The target is a polyphenol oxidase family protein from Staphylococcus aureus.

Target sequence: YADCVPVYFYSTKHHFIALAHAGWRGTYTEIVKEVLKHVNFDLKDLHVVIGPSTSSSYEINDDIKNKFETLPIDSANYIETRGRDRHGIDLKKANAELLNYYGVPKENIYTTEYATSEHLELFFSYRLEKGQTGRMLAFIGQQ

Starting minibinder sequence: MEEETVDINSSDEEIKKVVKEVFPHFSEEEVDELVKEFKDLLENYGVKKITFLFSKEEGPVAIIFQSKNPEAVLEALLAN

All structures and binding outcomes here are computed predictions, and none has been checked by experiment.

## Design 1: Leu74

Changing leucine 74 to lysine, in the binder's third helix, gave a predicted loss against the starting design. Leu74 had rested against target Ile17 and Phe124, whereas the lysine found no lasting partner. The binder also shifted, and its Leu77 came away from target Leu19 and Met136. A charged side chain was probably a poor match for this hydrophobic patch.

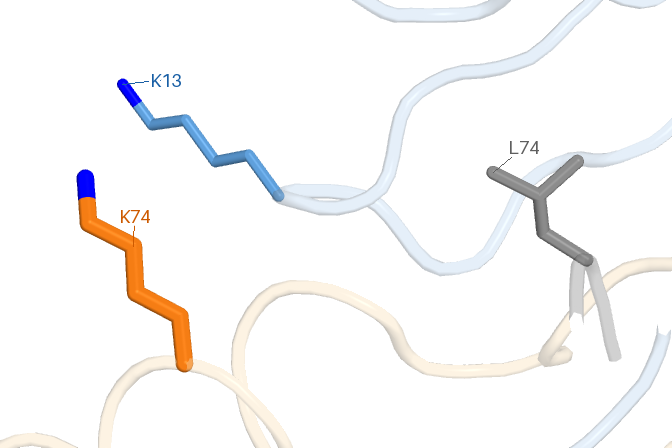
Leucine 74 to lysine near target Lys13, with the old binder laid onto the new pose and the old side chain in gray, the new one in orange and target residues in blue. The close-ups each come from a single predicted structure, whose polar contacts are dashed; a bond that most other predictions lack is treated as absent in the text.

## Design 2: Gln66, Ser67 and Leu78

Glutamine 66 to aspartate and serine 67 to threonine, in the binder's third strand, came with leucine 78 to methionine in its third helix. The design ranked worse than the start. Position 66 had only a marginal contact either way, but Thr67 lacked the backbone hydrogen bond that serine had made with target His15. Leu78 had reached target Phe124, Arg127 and Thr133, and methionine kept only Arg127. A new contact from binder Lys68 to target His15 apparently did not compensate, though no single change could be blamed.

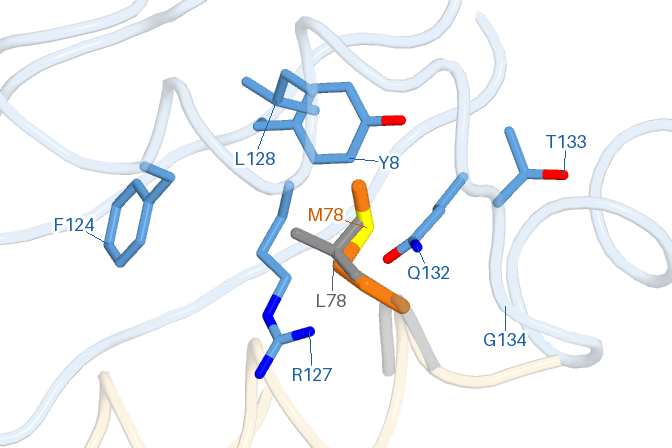
Leucine 78 to methionine, with target residues including Phe124, Arg127 and Thr133.

## Design 3: Leu53, Leu78 and Asn80

Leucine 53 to tyrosine in the second strand, leucine 78 to tyrosine, and asparagine 80 to threonine at the C-terminus together produced a large predicted loss. The binder could no longer be placed reliably on the target. Previously, Leu53 had lain against Glu34, Val35 and His38 of a target helix, Leu78 had sat beside target Phe124, and Asn80 had only grazed the surface. Either tyrosine may have been too bulky for a space that suited leucine.

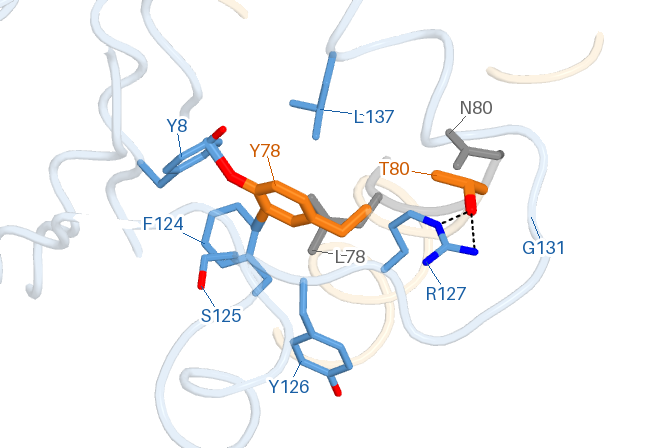
Leucine 78 to tyrosine and asparagine 80 to threonine, with target residues including Tyr8, Phe124 and Arg127.

## Design 4: Ala62

With alanine 62 to glutamine, in the third strand, the design was a far poorer predicted binder. The alanine methyl group had been tucked against target Ala20 and Ile31, between neighbors that hydrogen bonded to the target's backbone. With glutamine, no dependable binding arrangement emerged. A longer, polar side chain probably could not fit this small hydrophobic space without prying the paired strands apart.

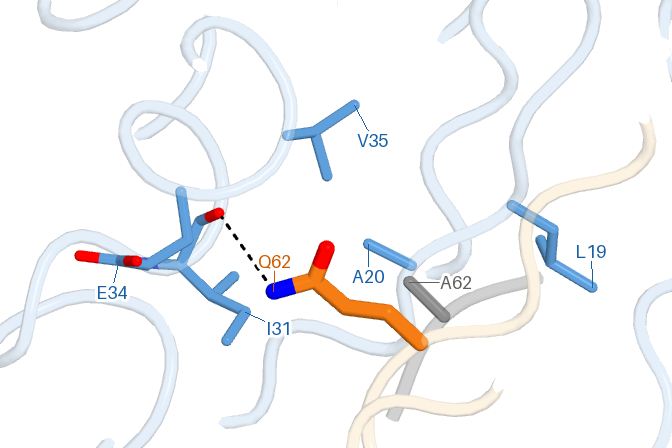
Alanine 62 to glutamine, with target residues including Ala20, Ile31 and Val35.

## Design 5: Ile64

Isoleucine 64 to leucine, further along the same strand, left the ranking essentially unchanged. Leucine preserved the contacts with target Phe16, Ala18 and His38, giving up only Val35. The site seemed to accept a different branching pattern as long as size and hydrophobicity were maintained. The starting design remained the current lead.

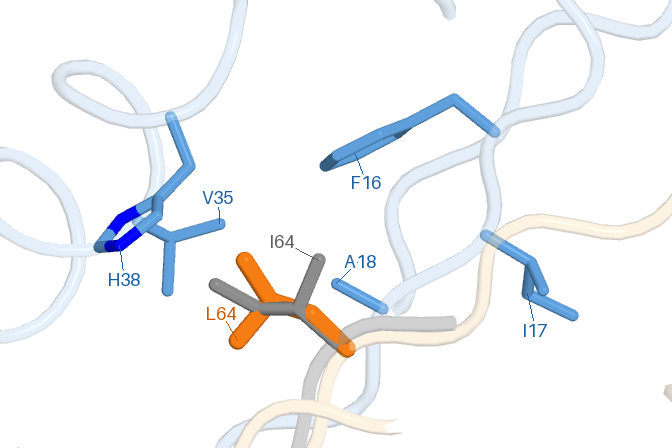
Isoleucine 64 to leucine, with target residues including Phe16, Ala18, Val35 and His38.

## Design 6: Asn80

Changing asparagine 80 to glycine brought neither a predicted gain nor a loss. The terminal residue's faint contact with target Thr133 disappeared and the binder shifted, losing the salt bridge from its Glu37 to target Arg135 and the contact from its Leu78 to target Arg127. Neither interaction appeared essential. The change was not kept.

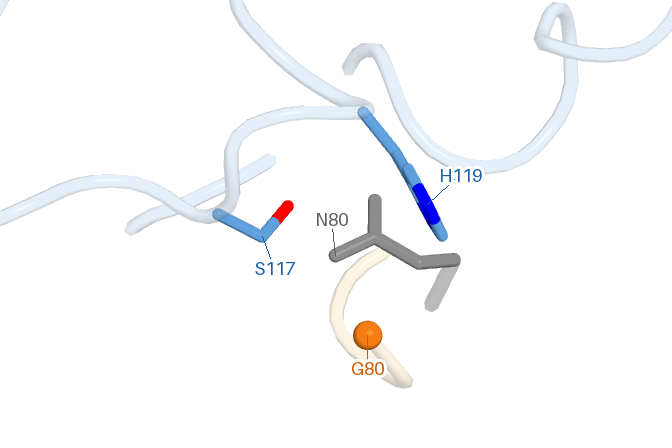
Asparagine 80 to glycine near target Ser117 and His119, with the old binder laid onto the new pose.

## Design 7: Pro60

Proline 60 to valine, early in the third strand, yielded a predicted gain. Proline had touched target Ile140, while valine lay against target Arg25, Gly26 and Ile31. Binder Met1 picked up target Ile31 and Glu34, and binder Phe23 reached target Gln143. In exchange, binder Glu58, Val61 and Ile64 lost their contacts with target Arg25, Ile31 and Val35, respectively.

Valine favors an extended backbone and has the amide hydrogen that proline lacks, so it may have settled the strand while supplying a hydrophobic partner for target Ile31. This design became the current lead.

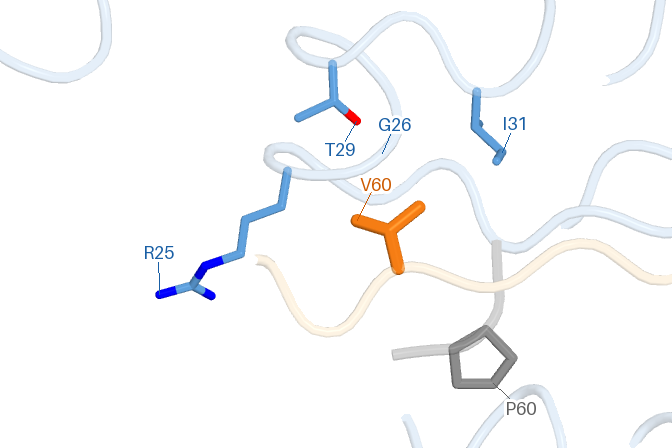
Proline 60 to valine, with target Arg25, Gly26, Thr29 and Ile31 and the old binder laid onto the new pose.

## Design 8: Gly59

Glycine 59 to tyrosine, just before Val60, ranked level with the current lead. Glycine had only brushed target Gln143, and tyrosine formed no persistent contact. There was apparently room for a ring but nothing useful for it to reach, and the change was dropped.

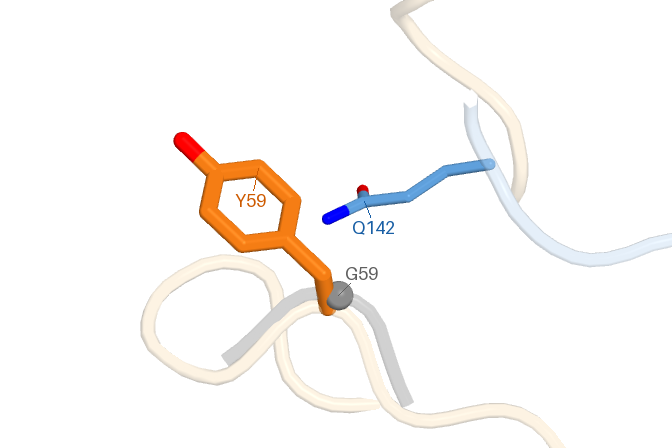
Glycine 59 to tyrosine, with target Gln142.

## Design 9: Leu34, Glu71 and Leu74

This design combined leucine 34 to glutamine in the second helix with glutamate 71 to phenylalanine and leucine 74 to alanine in the third. It ranked far worse. Leu34 had covered target Met136 and Phe139, but glutamine merely skimmed target Arg135. Ala74 kept target Phe124 and lost Ile17. Phe71 did reach target Thr12 and Phe123, where glutamate had made no regular contact, yet the binder shifted and gave up the contacts Met1 and Phe23 had gained in design 7. Removing two well-placed leucines plausibly outweighed the added ring, although their effects were not separated.

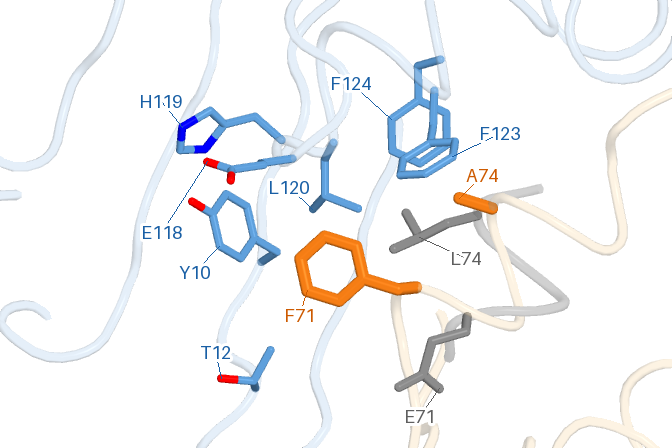
Glutamate 71 to phenylalanine and leucine 74 to alanine, with target residues including Thr12, Phe123 and Phe124.

## Design 10: Leu34, Ala62 and Glu75

A large predicted loss followed leucine 34 to phenylalanine, alanine 62 to glutamate, and the third-helix change glutamate 75 to aspartate. The modelled complex was too uncertain to assign new contacts. Leu34 had been against target Met136 and Phe139, while Glu75 had been only loosely near target Arg127. Given design 4, the likeliest culprit was the long, charged glutamate forced in beside target Ala20 and Ile31, but the other changes could have contributed.

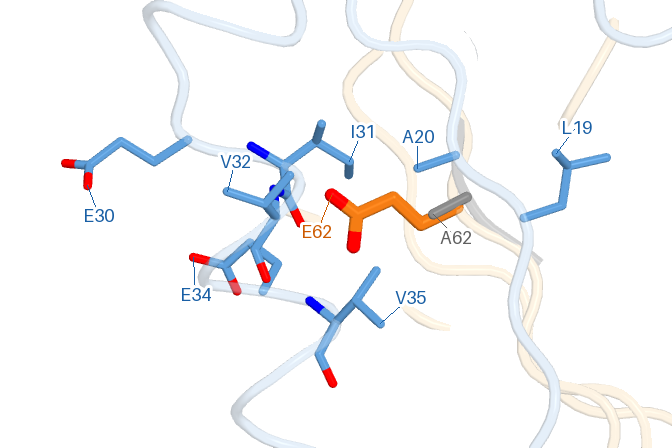
Alanine 62 to glutamate, laid onto the earlier design's pose, with target residues including Ala20, Ile31 and Glu34.

## Design 11: Glu75

Glutamate 75 to lysine made no real difference to predicted binding. The slight contact with target Arg127 vanished, as did one between binder Glu30 and target Phe139. Tolerance of a full charge reversal suggested that position 75 contributed little in this design. The current lead kept its glutamate.

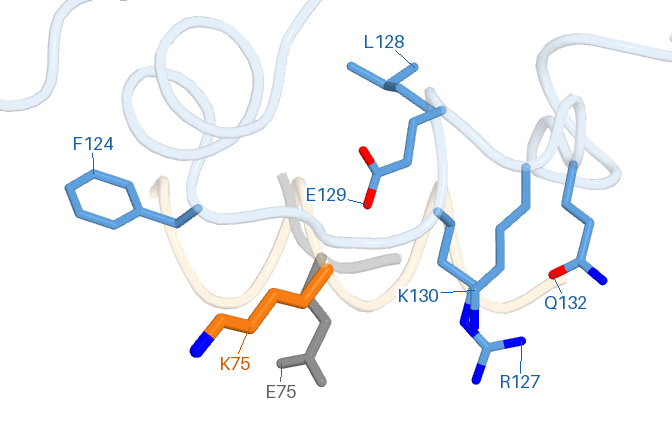
Glutamate 75 to lysine, with target residues including Arg127, Leu128 and Glu129.

## Design 12: Asn80

The ranking held steady with asparagine 80 to glutamine. The longer amide traded a glancing contact with target Gln132 for one with Thr133. As in design 6, the salt bridge between binder Glu37 and target Arg135 was lost at no apparent cost. This change was also left behind.

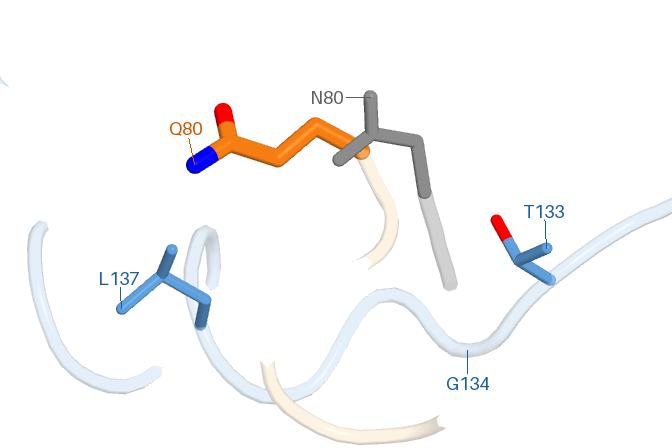
Asparagine 80 to glutamine, with target Thr133, Gly134 and Leu137.

## Design 13: Ser67, Pro70 and Leu78

Serine 67 to asparagine, proline 70 to glycine early in the third helix, and leucine 78 to tryptophan made a much poorer predicted binder. No trustworthy placement was found. In the current lead, Ser67 had a backbone hydrogen bond to target His15, Pro70 rested on target Thr12 and Ile17, and Leu78 fitted among target Tyr8, Phe124 and Leu128. Glycine could have loosened the helix and tryptophan could have overfilled its site, but these possibilities were not tested apart.

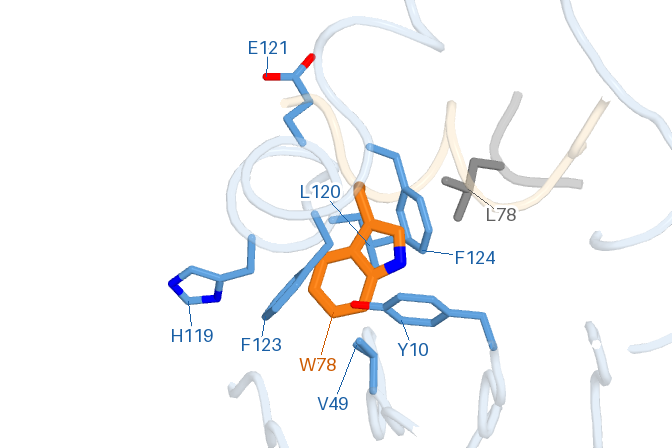
Leucine 78 to tryptophan, laid onto the earlier design's pose, with target residues including Tyr10, Phe123 and Phe124.

## Design 14: Phe23, Glu37 and Glu75

Phenylalanine 23 to aspartate, in the loop after the first helix, was joined by glutamate 37 to aspartate in the second helix and glutamate 75 to threonine. The result was a predicted loss. Asp23 hydrogen bonded to target Gln143, which the ring had leaned on. Asp37 retained the salt bridge to target Arg135 and added a contact with Met136, while Thr75 stayed marginal. Binder Phe38 and Phe52 gained target Phe139, but binder Glu30 lost it, and Met1 let go of target Ile31 and Glu34. These mixed contacts did not settle the cause, though replacing a hydrophobic ring with a charge was a reasonable suspect.

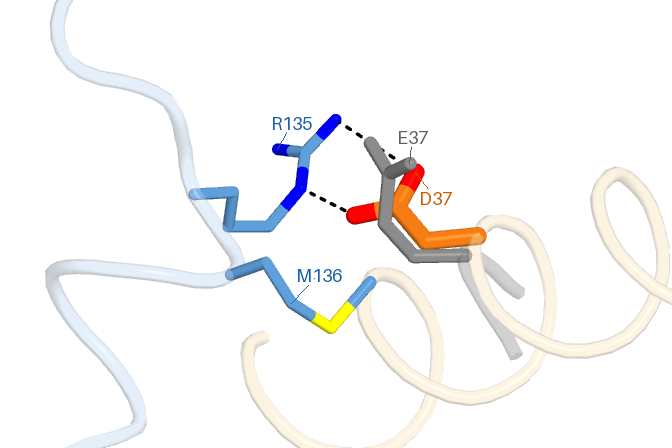
Glutamate 37 to aspartate, with target Arg135 and Met136.

## Design 15: Val22

Valine 22 to tyrosine, in the first helix, ranked worse than the current lead. Valine had scarcely reached target Gln143, and tyrosine did not engage the target. Elsewhere, binder Phe23 moved from target Gln143 to Phe139, Glu30 lost target Phe139, and Leu53 lost target His38, while Val61 and Ile64 regained target Ile31 and Val35. The effect may have been indirect, with the larger ring disturbing the binder's own packing.

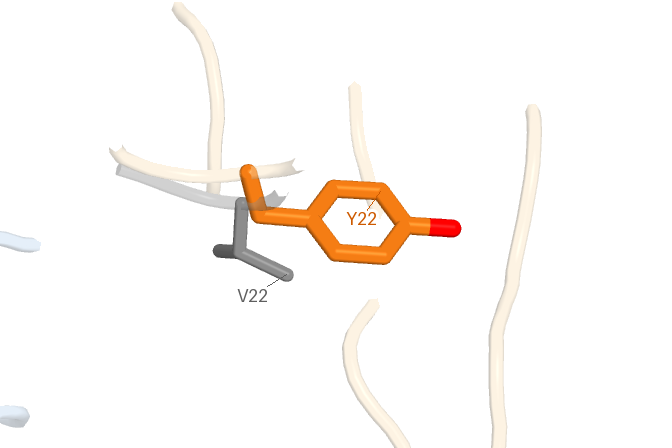
Valine 22 to tyrosine, with the old binder laid onto the new pose and no target residue close enough to be drawn.

## Design 16: Lys56, Lys68 and Ala76

Two loop changes, lysine 56 to arginine and lysine 68 to aspartate, accompanied alanine 76 to phenylalanine in the third helix. Together they made a better predicted binder. Position 56 stayed clear of the target, and position 68 remained at the fringe of target His15. Phe76, however, reached target Met136, where alanine had contributed no stable contact.

Aromatic rings sit well against methionine's flexible, sulfur-containing side chain, so this was the most visible explanation, though it was never isolated. All three changes joined Val60 in the current lead.

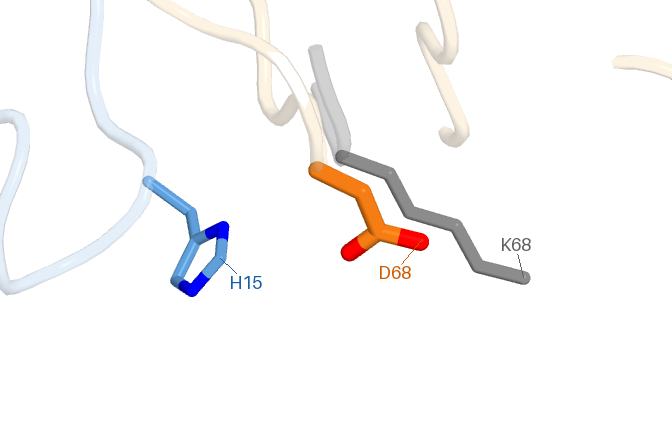
Lysine 68 to aspartate, with target His15.

## Design 17: Glu37

Glutamate 37 to leucine ranked on a par with the current lead. It exchanged the salt bridge to target Arg135 for a hydrophobic contact with target Met136. The two may have been of similar value, or both minor, which fitted the harmless loss of that bridge in designs 6 and 12. Glutamate was retained.

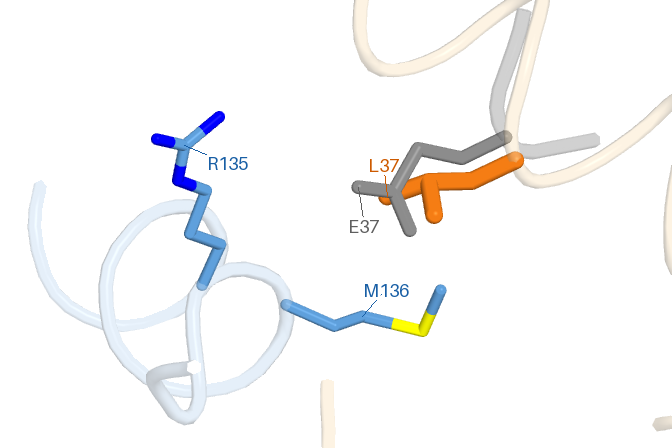
Glutamate 37 to leucine, with target Arg135 and Met136.

## Design 18: Met1, Glu58 and Ile63

Methionine 1 to glutamate at the N-terminus, glutamate 58 to isoleucine in a loop, and isoleucine 63 to threonine in the third strand added up to a predicted loss. Glu1 abandoned methionine's contacts with target Ile31 and Glu34. Ile58 touched target Arg25 in place of a hydrogen bond to Tyr28 and a contact with Thr29. Thr63 kept the backbone bond to target Leu19 but no longer reached Ile140.

The binder shifted as well. Its Phe26 and Leu34 left target Phe139, its Glu33 lost a salt bridge to target Arg135, and its Glu75 approached the like-charged target Glu121. Reduced hydrophobic coverage probably mattered, but the blame could not be divided among the changes.

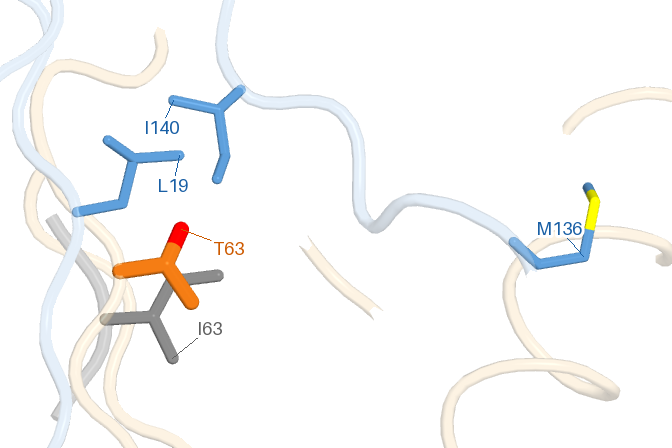
Isoleucine 63 to threonine, with target Leu19, Met136 and Ile140.

## Design 19: Phe23, Ser55 and Ser67

Phenylalanine 23 to methionine, serine 55 to aspartate in the second strand, and serine 67 to threonine left predicted binding about where it was. Met23 kept target Gln143 while losing Ile140, and position 55 remained out of contact. Thr67 preserved the backbone hydrogen bonding to target His15, so threonine did not inevitably cause the break seen in design 2. None of these changes was carried forward.

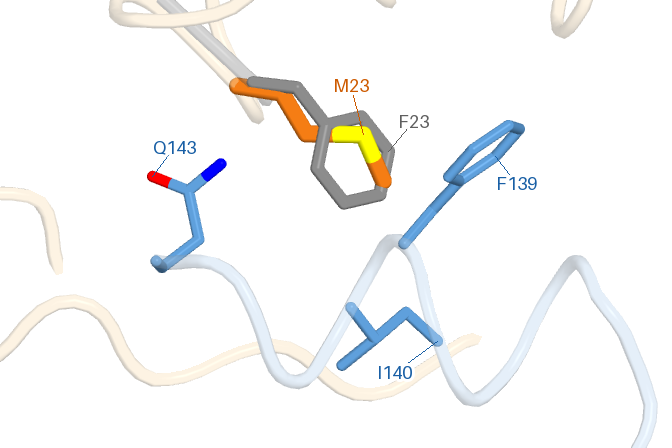
Phenylalanine 23 to methionine, with target Phe139, Ile140 and Gln143.

## What the predictions favor

The best overall was design 16, which ranked better than the start and had a confidently predicted interface. It carried proline 60 to valine, lysine 56 to arginine, lysine 68 to aspartate and alanine 76 to phenylalanine.

Final sequence: MEEETVDINSSDEEIKKVVKEVFPHFSEEEVDELVKEFKDLLENYGVKKITFLFSREEGVVAIIFQSDNPEAVLEFLLAN

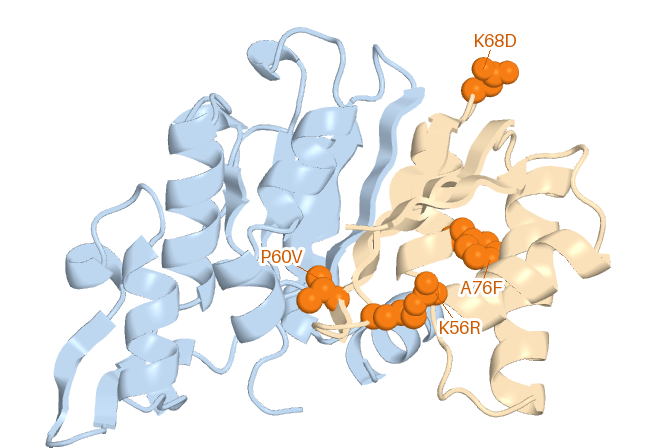
The whole final complex, with the target in pale blue, the binder in pale orange and side chains that differ from the start as orange spheres.

The predictions favor a binder strand paired with the target's own, with binder Ile63, Phe65 and Ser67 making backbone hydrogen bonds to target Leu19, Ile17 and His15. Along that strand, they favor valine at 60 beside target Ile31, a tiny side chain at 62 against target Ala20, and isoleucine or leucine at 64 against target Phe16 and Ala18.

Around the strand, the preference is for well-fitted hydrophobic groups. Binder Leu74 and Leu78 cover the patch around target Phe124, and Leu53 meets target Val35 and His38. Binder Phe26 and Leu34 cover target Phe139, while Phe38, Phe76 and Leu77 gather around target Met136. Binder positions 37, 59, 75 and 80 appear more forgiving, and the salt bridge from Glu37 looks optional.

The clearest things to avoid are a long polar side chain at binder position 62, lysine at 74 and tyrosine at 22. With less certainty, because they were tried only in combination, the predictions also discourage large rings at 53 or 78 and polar replacements at 1, 23, 34 or 63.